The target was a WYL domain-containing protein from Bacteroidota.

Target sequence: MIALLTDAIQSQLLIEFEYDGGLRVVEPHCHGTSSKGNHVLRAYQVDGYSSTGKMGWKLYDVSKITSITVQEEKFLTLRPDYSRGDKGMVSIYHEL

Starting nanobody, numbered sequentially along its chain: EVQLVESGGGLVQAGGSLRLSCVASGITISNRRMAWYRQPPGNERDWVATIRGDKTYYADSVKGRFTVSRDNAKNTLYLQMNSLEPEDTATYYCWDLSNRIWGQGTLVTVSS

All structures and binding outcomes here were computed predictions, and none was measured in an assay.

The first mutant combined Y57M and Y58F in the binder's CDR2, a change predicted to decrease affinity relative to the starting design. Y57 had hydrogen-bonded to the target's E18 and packed against E18 and L23, while Y58 only grazed the target's Y49. Methionine offered neither a ring nor a hydrogen-bond donor, which made Y57M the likelier cause, although the mutant could not be placed on the target reliably enough to check.

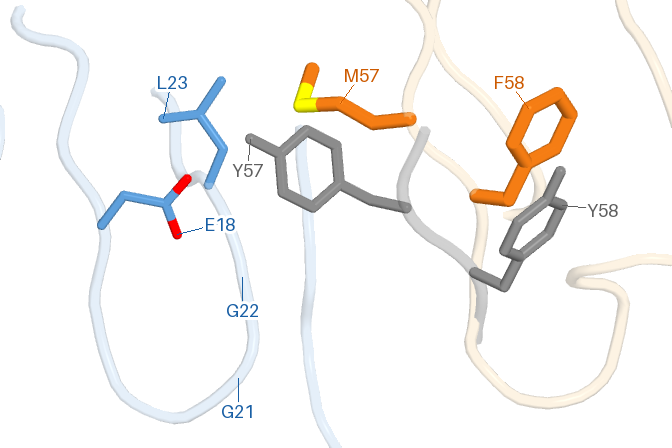
Y57M and Y58F near the target's E18 and L23, with old side chains in gray, new ones in orange and target residues in blue. The close-ups each come from a single predicted structure, whose polar contacts are dashed; the text follows the consensus of the predictions, so the two can differ.

Pairing Y57E in CDR2 with R100V in CDR3 put predicted binding far below that of the incumbent, the best design so far, which was still the starting one. No dependable pose emerged. Glutamate at 57 would have brought a negative charge toward the target's E18, and valine at 100 could not have made arginine's side-chain hydrogen bonds. R100 had bonded to the backbone of the target's K74.

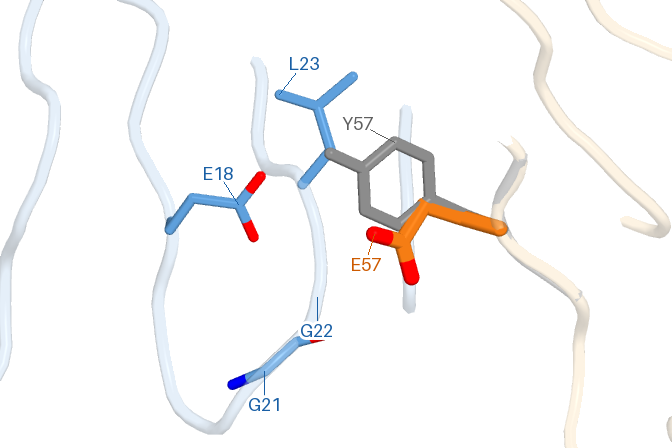
Y57E near the target's E18 and L23, with the mutant laid onto the earlier design's pose.

N31G in CDR1 together with Y57W appeared to boost predicted binding, and both were carried forward. Position 31 made no lasting target contact before or after. W57 kept the hydrogen bond to the target's E18 and now packed on its E16 and L23, suggesting that a broader ring with an NH donor suited this patch, though its effect was not isolated.

The surrounding interface shifted too. The binder's W47 and T50 gained packing on the target's L23, and T50 hydrogen-bonded to its D47. Meanwhile, the binder's D46 lost its salt bridge to the target's K54, and W47 lost its backbone hydrogen bond to the target's G53.

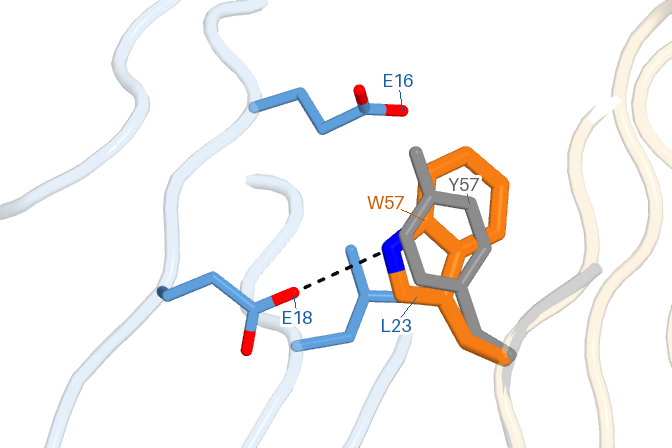
Y57W beside the target's E16, E18 and L23, with the old binder laid onto the new pose.

R52Q with W57Y, both in CDR2, appeared to impair modelled binding severely and left the pose uncertain. The incumbent's R52 had formed a salt bridge with the target's E16 and a hydrogen bond with its Q71. Glutamine could still donate hydrogen bonds but lacked the charge, while tyrosine reduced the ring surface at 57. Either loss could have mattered.

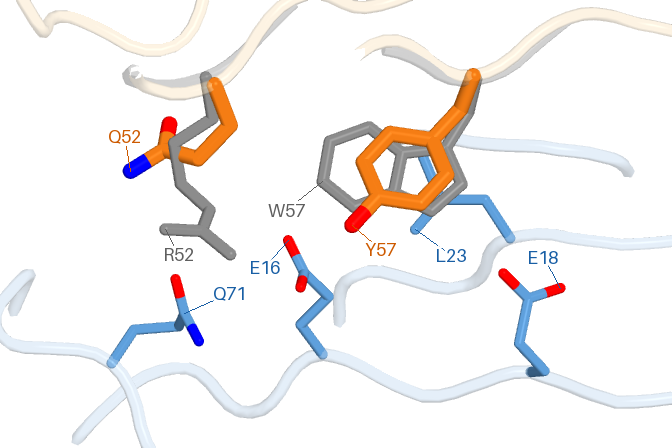
R52Q and W57Y near the target's E16, E18, L23 and Q71, with the mutant laid onto the earlier design's pose.

The short version for A35Y, R52K and S98K was a prediction of much worse binding. A35, in CDR1, had lain just within reach of the target's D47, so tyrosine may have been too bulky there. Lysine at 52 preserved the charge but not arginine's flat, branched hydrogen-bonding group, and lysine at 98 replaced a CDR3 serine bonded to the target's E73. Without a trustworthy pose, these effects could not be separated.

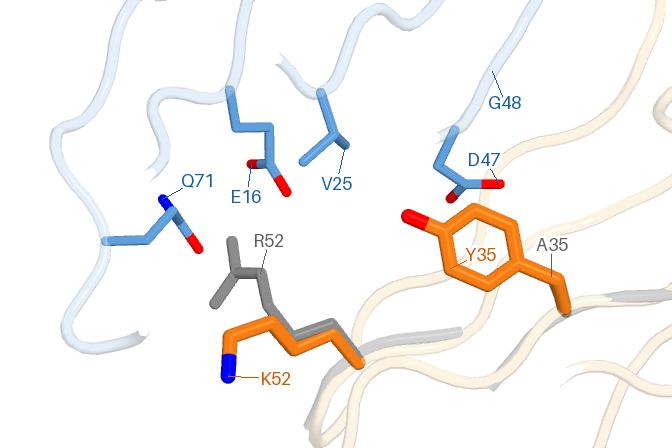
A35Y and R52K near the target's E16, D47 and Q71, with the mutant laid onto the earlier design's pose.

Within the binder, R33N plus R52S sharply decreased predicted affinity, and no convincing complex formed. R33, in CDR1, had made salt bridges to the target's E16 and E73, packed on its V25 and hydrogen-bonded to its Q71. R52 had also engaged E16 and Q71. Removing both arginines at once probably left this acidic patch short of positive partners, but said little about either substitution alone.

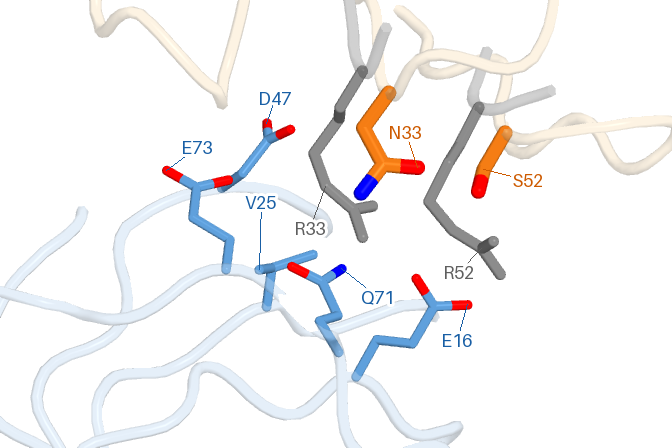
R33N and R52S near the target's E16, V25, Q71 and E73.

The mutant carrying R33W, W57K and L97M fell far below the incumbent in predicted binding, with its position on the target unresolved. Tryptophan removed the charge at 33, lysine removed the ring that had covered the target's L23, and flexible methionine replaced a CDR3 leucine packed against the target's V46 and D47. Although lysine might have paired with the target's E18, nothing suggested that this made up for the losses.

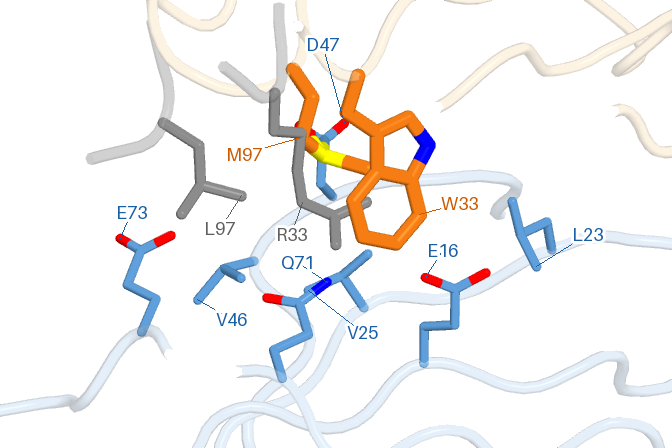
R33W and L97M near the target's E16, V25, V46 and D47.

R33Y with S98A appeared to strengthen predicted binding, and this mutant became the incumbent. Y33 gave up arginine's salt bridges but hydrogen-bonded to the target's E16 and packed across its E16, V25, Q71 and E73. A98 lost serine's hydrogen bond to E73 and had no persistent contact.

Other binder residues took over the charge pairing: R52 moved its salt bridge from the target's E16 to E73, and K55 picked up E16. The binder's W95 also gained a hydrogen bond to the backbone of the target's V46. Position 33 thus seemed not to need a charge when its neighbors supplied one.

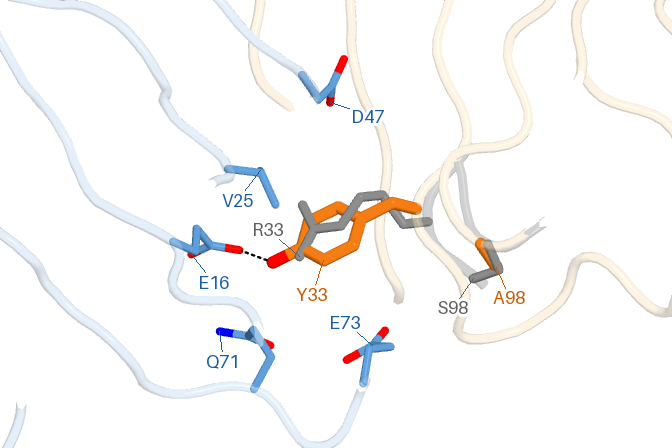
R33Y and S98A near the target's E16, V25, Q71 and E73.

Y33K with R52H appeared to impair predicted binding greatly. Here the contacts could still be read. K33 formed a salt bridge with the target's E16, packed on V25 and hydrogen-bonded to Q71, while H52 hydrogen-bonded to E16 but lost arginine's links to Q71 and E73. The binder's K55 and W57 lost their contacts with E16, and its W47 no longer packed on the target's L23. Restoring a charge at 33 apparently did not compensate for this wider loosening.

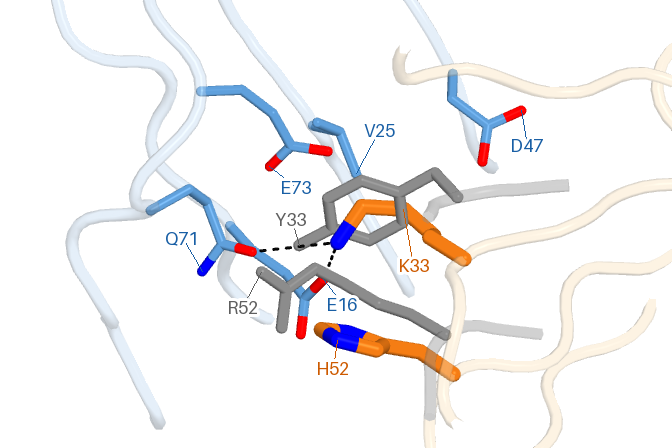
Y33K and R52H near the target's E16, V25, Q71 and E73.

For S30G, W57Y and R100A, the computed verdict was likely much worse binding, with no settled pose. S30, in CDR1, had not been a regular contact. R100 in this incumbent formed a salt bridge with the target's E27, although it also lay near the like-charged R79. Alanine removed both the attraction and the repulsion, while tyrosine shrank the ring packed on the target's E16 and L23.

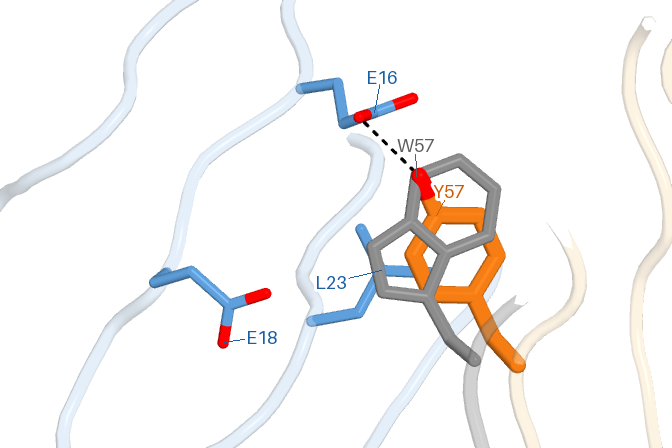
W57Y beside the target's E16, E18 and L23.

Combining R32H, Y33V and R100M greatly decreased predicted affinity and yielded no reliable complex. R32, in CDR1, had made no consistent target contact. Valine at 33 lacked tyrosine's reach and its hydroxyl for the target's E16, and methionine at 100 could not form the salt bridge to its E27. Both substitutions put hydrophobic groups where polar ones had met glutamates, a plausible source of the loss.

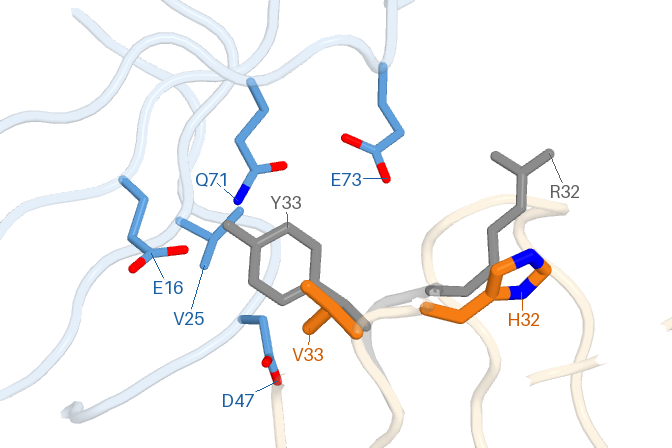
R32H and Y33V near the target's E16, V25, Q71 and E73.

Modelling placed the CDR2 pair T50H and W57R far below the incumbent, without arriving at a credible pose. The binder's T50 had packed on the target's L23 and hydrogen-bonded to its D47, a spot that histidine may have crowded. Arginine at 57 looked complementary to the target's E16 and E18, but, as with lysine earlier, the mutant gave no sign that charge could replace tryptophan's packing.

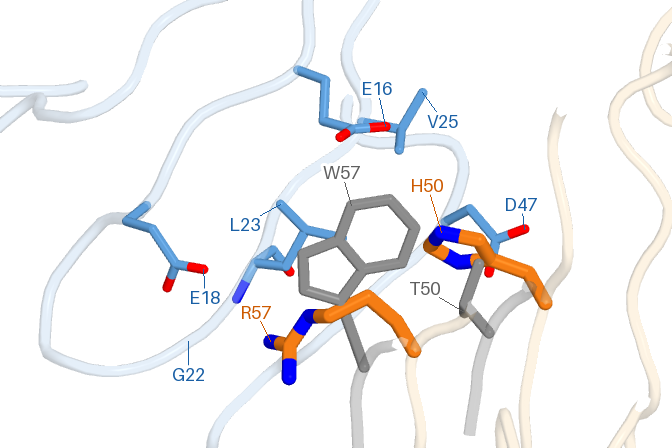
T50H and W57R near the target's E16, E18, L23 and D47.

R32H with W57Y appeared to compromise predicted binding heavily, and the pose was again uncertain. Of the two replaced residues, only W57 had steadily touched the target, which pointed toward the smaller ring. Yet tyrosine had served at 57 in the starting design, so the contacts did not fully explain so large a drop. The shifted interface may have come to rely on tryptophan, or R32H may have disturbed CDR1.

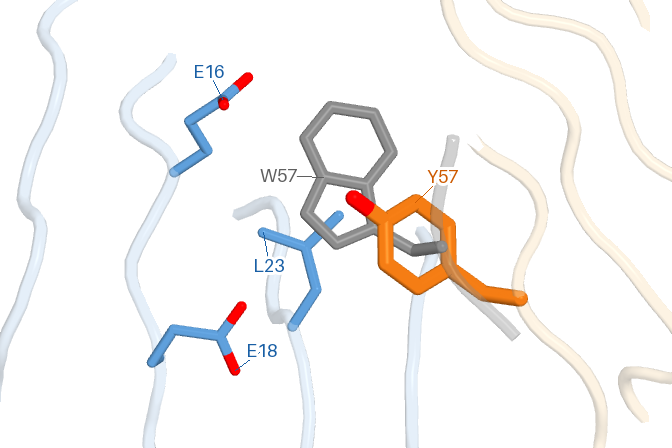
W57Y near the target's E16, E18 and L23.

Y33W with R52I appeared to impair modelled binding severely, leaving no well-defined complex. Tryptophan kept an aromatic ring at 33 but changed its size and the position of the donor that had reached the target's E16. Isoleucine could reproduce neither R52's salt bridge to the target's E73 nor its hydrogen bond to Q71, so the result could not be blamed on tryptophan alone.

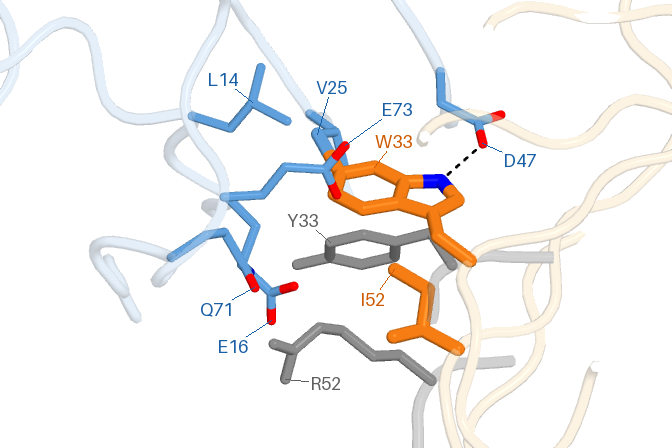
Y33W and R52I near the target's E16, V25, Q71 and E73.

The short version for T28I, Y33N and M34L, all in CDR1, was a prediction of better binding, and all three were kept. Positions 28 and 34 had no stable target contacts in either design, so any contribution from them was presumably indirect. N33 traded tyrosine's broad packing and its bond to the target's E16 for hydrogen bonds to the target's D47 and Q71.

The binder's R52 switched back from the target's E73 to E16 and now packed on Q71 instead of hydrogen-bonding to it. Its K55 gained a hydrogen bond to the target's T69, while its W95 lost the one to V46. Asparagine at 33 had fared badly alongside R52S, so its value seemed to depend on context, perhaps on retaining R52.

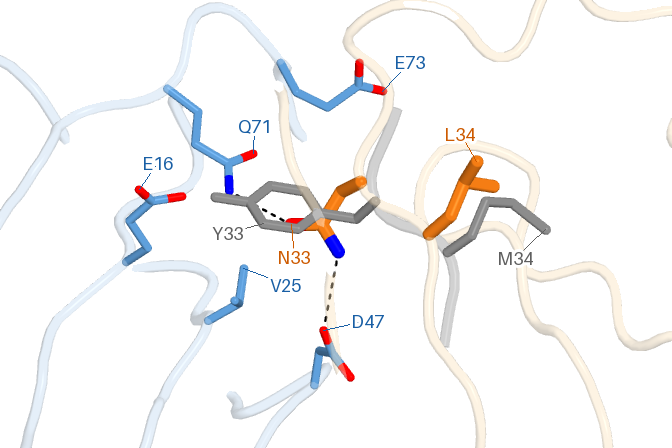
Y33N and M34L near the target's E16, V25, D47 and Q71.

Within the binder, N33D plus L97F caused a large fall in predicted affinity, and the mutant could not be positioned with confidence. Aspartate kept asparagine's shape but replaced its hydrogen-bond donor with a negative charge, probably unwelcome beside the target's D47. Phenylalanine may also have been too large for the space where L97 had packed on the target's V25, V46 and D47.

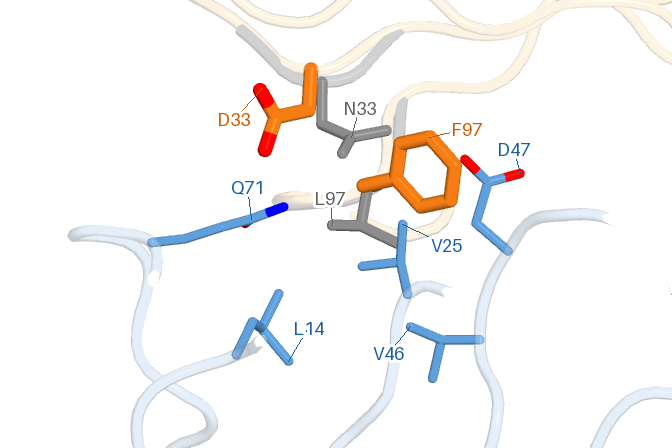
N33D and L97F near the target's V25, V46, D47 and Q71, with the mutant laid onto the earlier design's pose.

Predicted binding for N33S, T50V and W57I came out far below the incumbent's, with no secure pose. Serine may have been too short to span the target's D47 and Q71. Valine matched threonine's shape but lacked its hydroxyl for D47, and isoleucine lacked tryptophan's ring and its donor for the target's E18. Together, the results suggested that hydrophobic packing alone was not enough here.

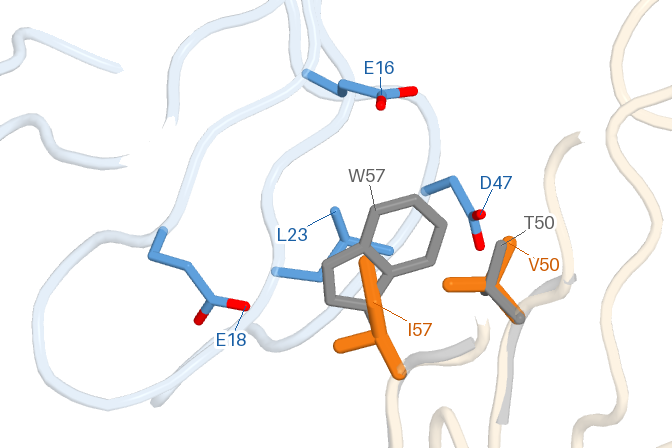
T50V and W57I near the target's E16, E18, L23 and D47, with the mutant laid onto the earlier design's pose.

The best design overall carried T28I, N31G, R33N, M34L, Y57W and S98A. It was predicted to bind far better than the starting nanobody, with a confidently modelled interface.

Final sequence: EVQLVESGGGLVQAGGSLRLSCVASGIIISGRNLAWYRQPPGNERDWVATIRGDKTWYADSVKGRFTVSRDNAKNTLYLQMNSLEPEDTATYYCWDLANRIWGQGTLVTVSS

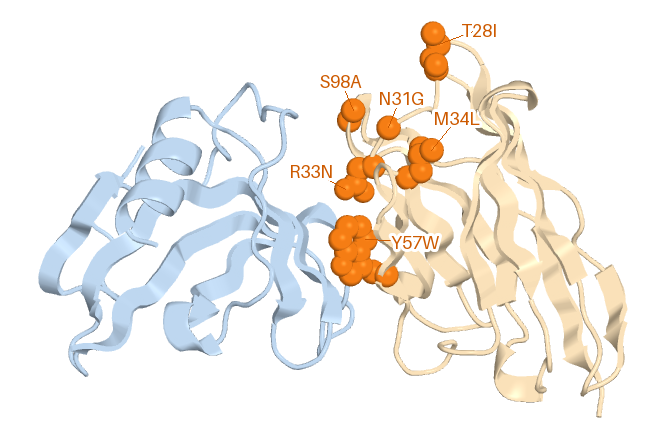
The whole final complex, with the target in pale blue, the binder in pale orange and side chains that differ from the start as orange spheres.

The predictions favored a binder that covered the target's exposed hydrophobic strand residues while donating hydrogen bonds to the acids around them. Tryptophan at binder position 57 did both, packing on the target's L23 and bonding to E18. The binder's framework W47 covered the target's L23, G48 and Y49, and its L97 fitted against V25, V46 and D47. The target's D47 accepted hydrogen bonds from the binder's N33, Y37 and T50. Position 33 accommodated arginine, tyrosine or asparagine, with asparagine in the best combination. Positive charge was favored at the binder's R52 and K55, facing the target's E16, and at R100, facing its E27.

The predictions disfavored every mutant that replaced R52, even with lysine, or that gave up W57, T50, L97 or R100. They also argued against acidic side chains at 33 or 57 and against bulk at 35. Because substitutions always came in groups, these were preferences inferred from combinations, with the most repeated support for keeping tryptophan at 57 and arginine at 52.